User: My target is a START-like domain-containing protein from Prevotellaceae, and my design is an 83-residue minibinder.

Target: MSKQQVLIERELQSNSKDRIWSIISDTDKLSRWIADEIQEEGKKLHFIWGDLQSSHDSRMATIAKKVKYHYIRLKWTDEEDPNAFLELRMEKSSISDNYVLFITDFAEPDDIDTMEDLWADNLDRLHQFSGL

Starting binder: MKEFSREEVEKMRRVIRLILHSPRAIFYALRVLRKILDPDEYRAVKDALRSVRGDPEALRRFLRSLLDVVDEYLERLEEEEER

What is the site like?

Expert: It is largely acidic, with hydrophobic side chains among the charges. On the target, Trp49, Asp36 and Asp57 lie in strands, while a helix carries Met115, Leu118 and a run of aspartates from Asp110 to Asp121. All structures and binding outcomes here are computed, not measured.

User: Taking the starting binder as the parent sequence, is the L18V mutant a better binder?

Expert: No, they are predicted to be on par. Leu18, in the binder's first helix, rests against target Trp49, His56 and Asp57. The shorter valine keeps the last two and trades Trp49 for Ser55. Binder Tyr28 shifts from target Asp57 to Trp49, which may compensate. The parent sequence stays.

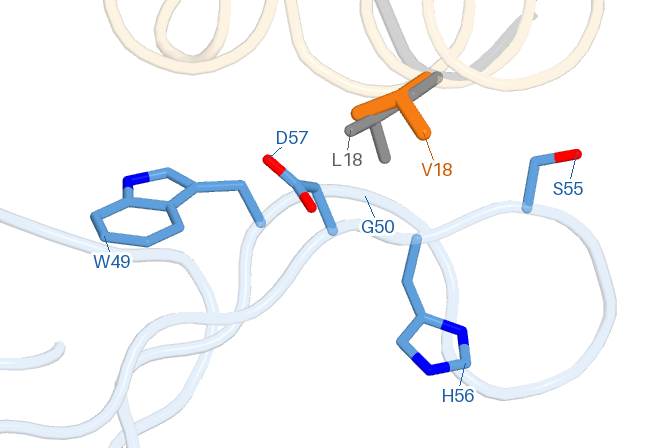
L18V near target Trp49, Ser55, His56 and Asp57, with the old side chain gray, the new one orange and target residues blue. In every panel, a dashed line is a polar contact in that particular model; some don't hold up in repeat predictions, and the text doesn't count them.

User: Does S22M retain, exceed or fall short of the parent sequence's binding?

Expert: It falls far short in the prediction. Ser22, in a binder loop, hydrogen-bonds to target Asp36 and lies against Trp49. Methionine cannot donate that bond and may be too bulky, though the mutant has no reliable modelled placement to confirm this.

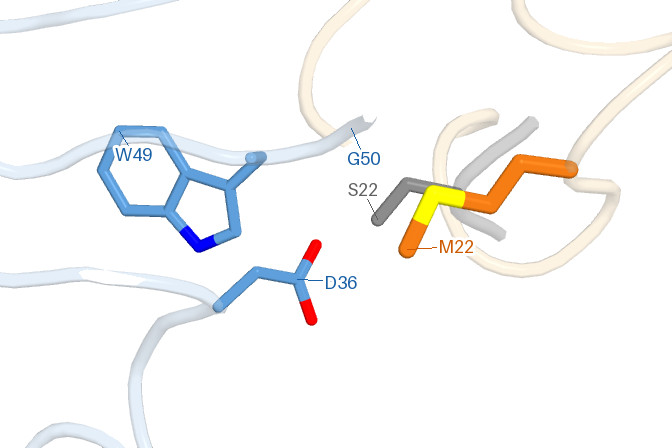
S22M beside target Asp36, Trp49 and Gly50.

User: Would K46N count as an affinity-maturing swap?

Expert: No, it erodes predicted affinity. Lys46, in the binder's third helix, forms salt bridges with target Asp111 and Asp113 and a hydrogen bond to the Asp110 backbone. Asparagine probably lacks the reach and charge this acidic patch favors, but how the mutant docks is uncertain.

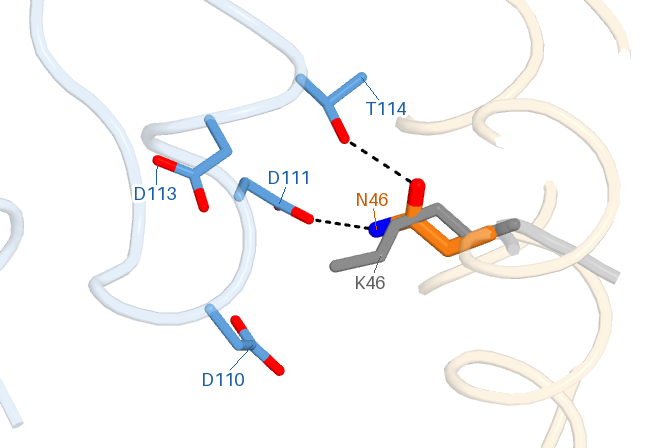
K46N with target Asp110, Asp111 and Asp113.

User: Does R53Y make the binder stickier?

Expert: No, it is modelled as about equally sticky. Arg53, in a binder loop, pairs with target Asp117 and Asp121. Tyrosine gives up those salt bridges and leans on Leu118 and Asp121, so ring packing may offset the lost charge. The swap is not kept.

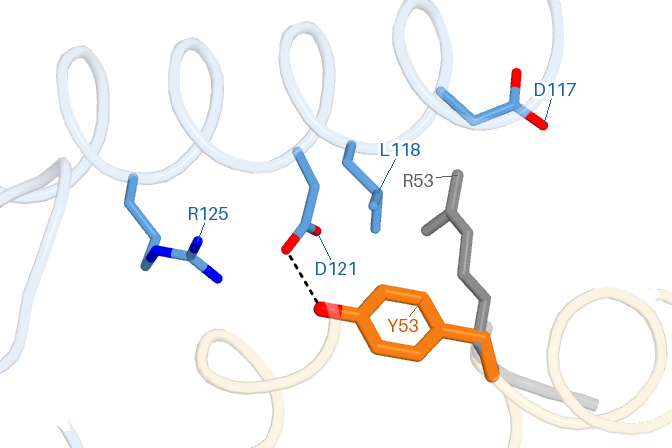
R53Y near target Asp117, Leu118 and Asp121.

User: Is the L18N mutant a better binder than the parent sequence?

Expert: No, they come out level in the prediction. Asparagine keeps leucine's contact with target His56 and exchanges its other packing for a hydrogen bond to the Trp49 backbone. This position apparently need not be hydrophobic, although the parent sequence keeps leucine.

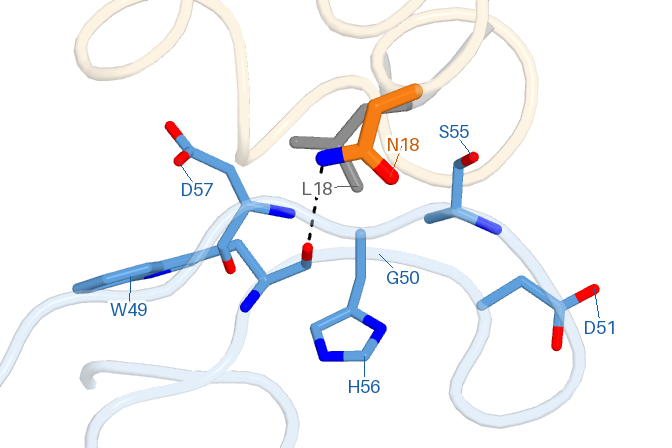
L18N among target Trp49, Gly50, His56 and Asp57.

User: Determine whether R53H retains, exceeds or falls short of the parent sequence's binding.

Expert: Its predicted binding exceeds it by a wide margin. Histidine replaces arginine's salt bridges with a hydrogen bond to target Asp121. Elsewhere, binder Phe27 gains contact with target Trp119, and the backbone of binder Arg24 bonds to target Trp49. A compact polar ring may let the interface settle better than arginine or tyrosine does. This mutant becomes the parent sequence.

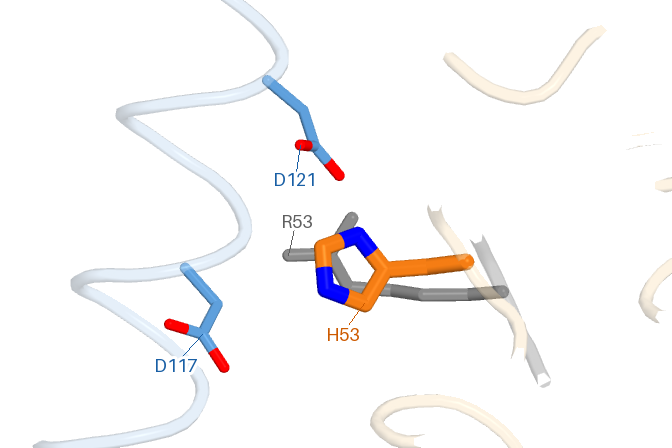
R53H beside target Asp117 and Asp121.

User: Would A25G mature affinity?

Expert: No, computed affinity drops sharply. Ala25, in the binder's second helix, sets its methyl group against target Trp49, which glycine only grazes. Glycine also tends to destabilize helices, so both packing and local rigidity may suffer.

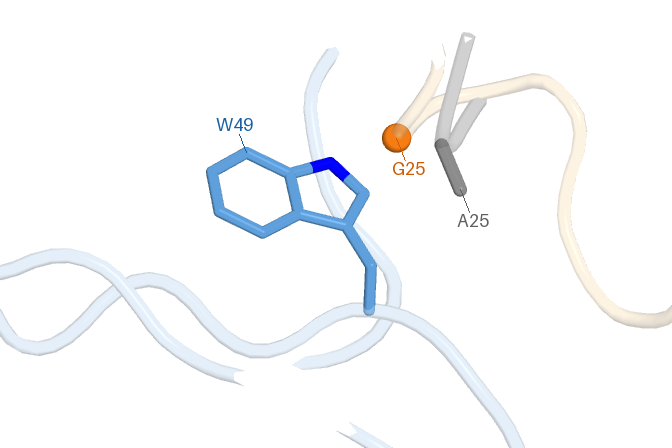
A25G next to target Trp49.

User: Does Y28Q make the binder stickier?

Expert: No, it is predicted to be less sticky. Tyr28, in the binder's second helix, spans target Trp49, Asp57 and Arg59 and hydrogen-bonds to Asp57. Glutamine keeps only the Trp49 contact, suggesting it cannot cover the strands as the broad ring does.

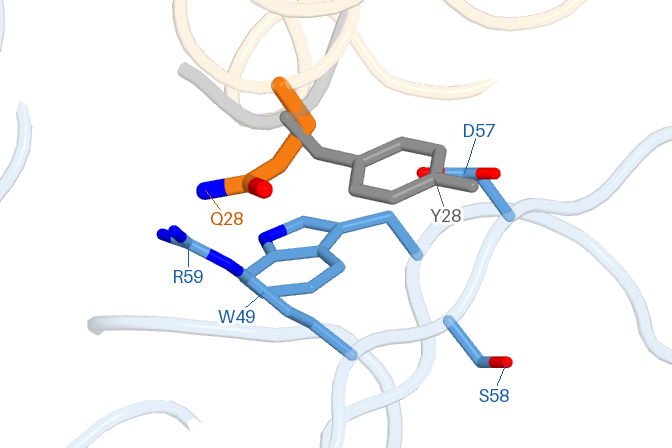
Y28Q with target Trp49, Asp57 and Arg59.

User: Is the Y28N mutant a better binder than the parent sequence?

Expert: No, it is expected to be poorer. Asparagine likewise touches target Trp49 while losing Asp57 and Arg59. A small amide seems an inadequate substitute for an aromatic ring tipped with a hydroxyl.

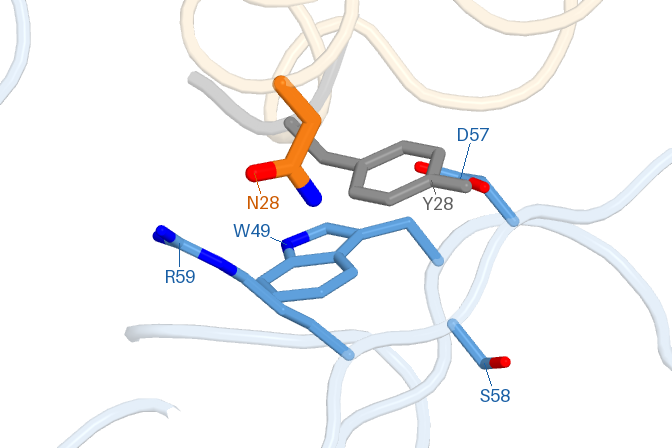
Y28N with target Trp49, Asp57 and Arg59.

User: Does R31Q retain, exceed or fall short of the parent sequence's binding?

Expert: It falls short in the prediction. Arg31, in the binder's second helix, lies against the like-charged target Arg59 but also forms a salt bridge with target Asp78. Glutamine loses both and merely brushes target Asp111. The bridge and packing may be worth more than relief from repulsion.

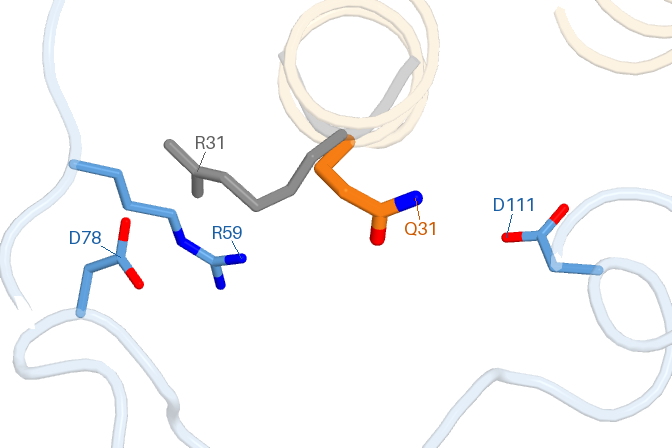
R31Q near target Arg59, Asp78 and Asp111.

User: Would R14S be an affinity-maturing swap?

Expert: No, it lowers modelled affinity. Arg14, in the binder's first helix, pairs with target Asp57 and hydrogen-bonds to the His56 backbone. Serine makes no lasting contact with the target, probably because it is short and uncharged.

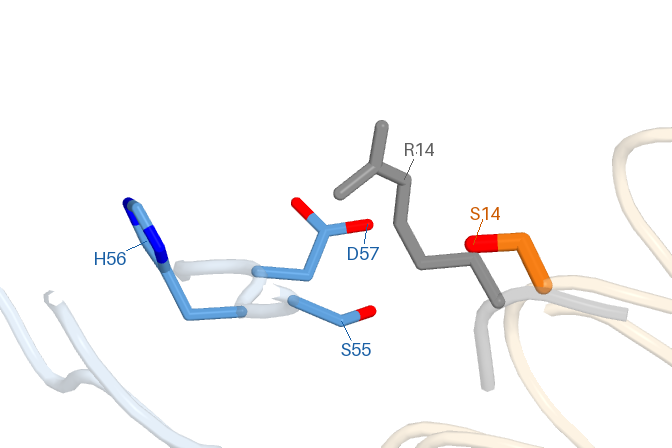
R14S beside target Ser55, His56 and Asp57.

User: Does F27L make the binder stickier?

Expert: Yes, it is predicted to be stickier. From the binder's second helix, both side chains meet target Met115, Leu118 and Trp119. With leucine, binder Arg24 gains contacts with target Trp33 and the Ala35 backbone, and binder His53 reaches target Leu118. The smaller side chain may fit this hydrophobic patch more comfortably. The parent sequence now carries R53H/F27L.

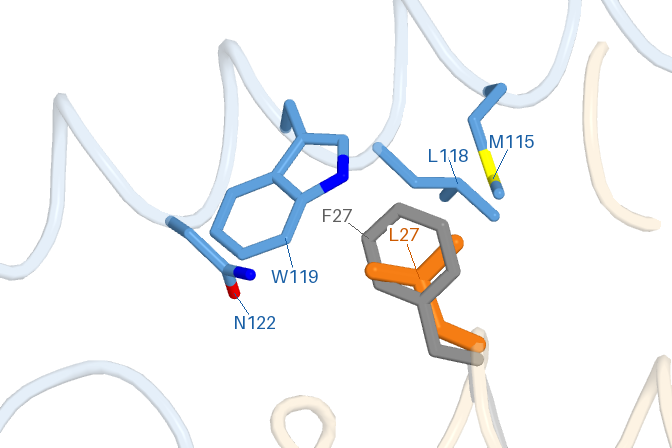
F27L against target Met115, Leu118 and Trp119.

User: On this new parent sequence, does Y28Q give a better binder?

Expert: No, a far poorer one is predicted. This time glutamine preserves tyrosine's hydrogen bond to target Asp57 and its contacts with Trp49 and Arg59. Packing against Asp57 is lost, as is binder Lys11's salt bridge to that residue. The hydrogen bond alone apparently cannot replace the ring.

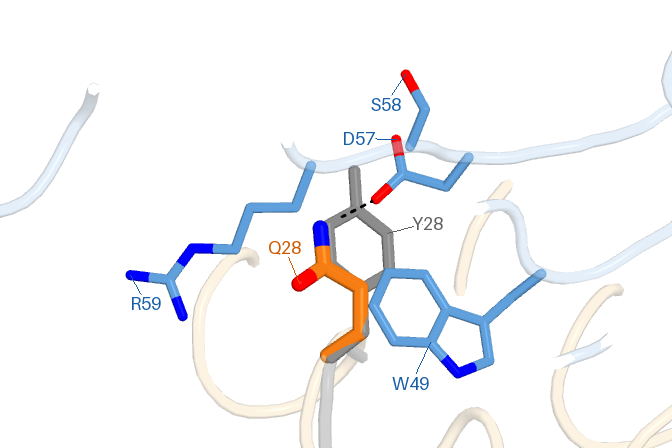
Y28Q among target Trp49, Asp57, Ser58 and Arg59.

User: Determine whether L18R retains, exceeds or falls short of the parent sequence's binding.

Expert: Its computed binding falls far short. Arginine keeps leucine's contacts with target Trp49 and His56, adding hydrogen bonds to Ser55 and the Trp49 backbone and a salt bridge with Asp57. Meanwhile, binder Lys11 loses its own bridge to Asp57. The contacts do not readily explain so large a drop, though a long cation may crowd a spot that tolerates valine and asparagine.

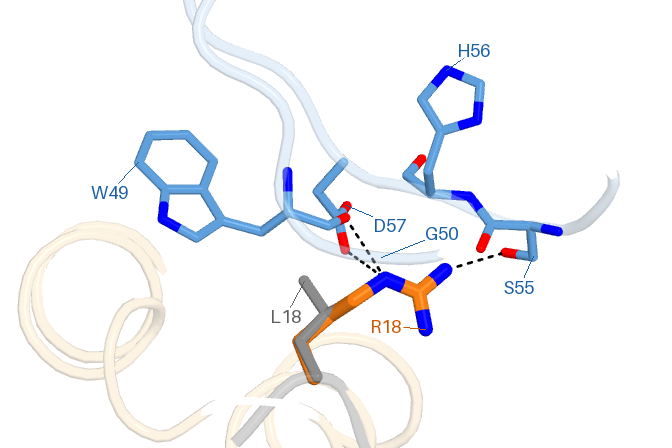
L18R near target Trp49, Ser55, His56 and Asp57.

User: Would R14Y mature affinity?

Expert: No, it greatly erodes predicted affinity. In this parent sequence, binder Arg14 simply rests on target Asp57. Tyrosine keeps that contact and adds packing and a backbone hydrogen bond at target His56. However, binder Leu18 loses target Trp49, and binder Arg24 loses target Trp33 and its bond to Ala35. The ring may gain locally while unsettling the wider interface.

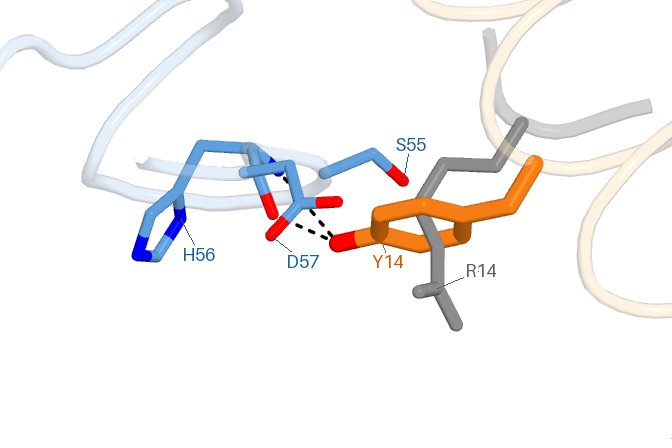
R14Y beside target Ser55, His56 and Asp57.

User: Does L18V make the current parent sequence stickier?

Expert: No, it is expected to be about equally sticky. Valine touches target Trp49 and His56 just as leucine does. Binder Arg17 gains a hydrogen bond to target Ser55, and binder Arg24 exchanges some partners, with no evident net benefit. Leucine stays.

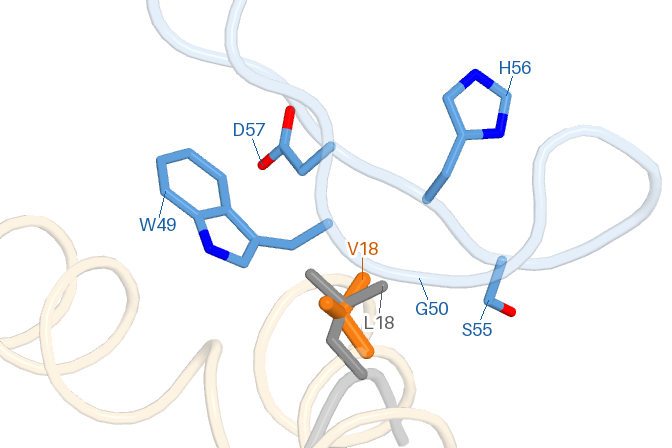
L18V with target Trp49, Ser55 and His56.

User: Is the H53P mutant a better binder than the parent sequence?

Expert: No, it is predicted to be much poorer. Binder His53 nestles against target Leu118 and Asp121 and hydrogen-bonds to the latter, whereas proline holds no consistent contact. It cannot donate that bond, and its rigid ring may also distort the loop.

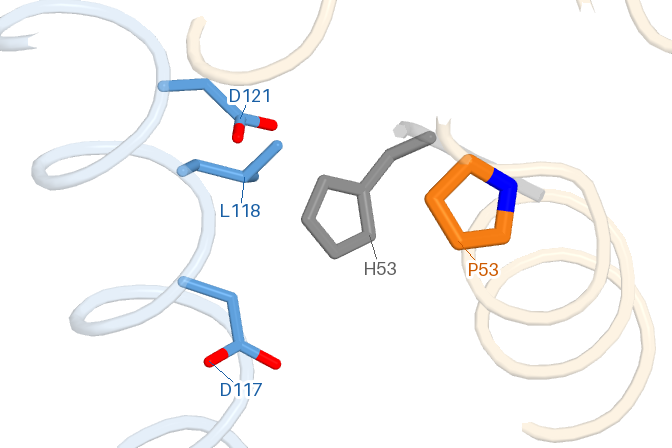
H53P near target Asp117, Leu118 and Asp121.

User: Which design is best overall?

Expert: The R53H/F27L mutant, which is predicted to bind far better than the starting design and has a confidently modelled interface.

Final binder: MKEFSREEVEKMRRVIRLILHSPRAILYALRVLRKILDPDEYRAVKDALRSVHGDPEALRRFLRSLLDVVDEYLERLEEEEER

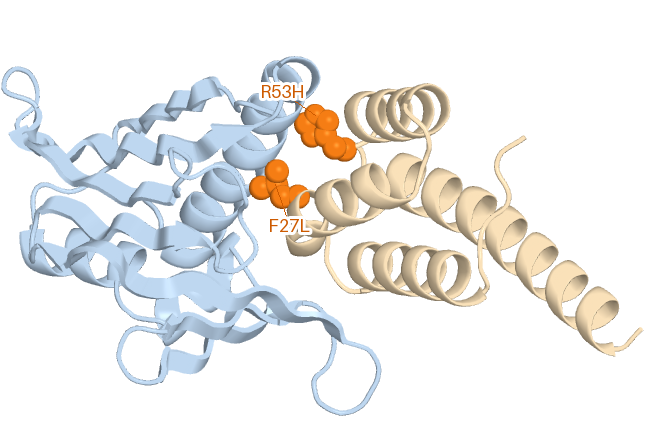
The whole final complex, with the target pale blue, the binder pale orange and the R53H/F27L side chains as orange spheres.

User: What does this target want from a binder?

Expert: Along the target's helix, the predictions favor leucine over phenylalanine at binder position 27, facing Met115, Leu118 and Trp119. At position 53 they favor histidine bonded to target Asp121, even over an arginine making salt bridges. Long, positive side chains are preferred at binder positions 14, 31 and 46. Binder Arg24, Arg34, Tyr42 and Arg50 also engage the target's acidic residues, but no swap tests them.

Around target Trp49, the predictions favor a small hydrogen-bond donor at binder position 22, alanine at 25 and tyrosine at 28. Position 18 is more forgiving, accepting leucine, valine or asparagine.

They argue against methionine at 22, glycine at 25, proline at 53, arginine at 18, serine or tyrosine at 14, and neutral amides at 28, 31 or 46. Extra contacts at one residue are no guarantee of better predicted binding, so judge each swap by the whole interface.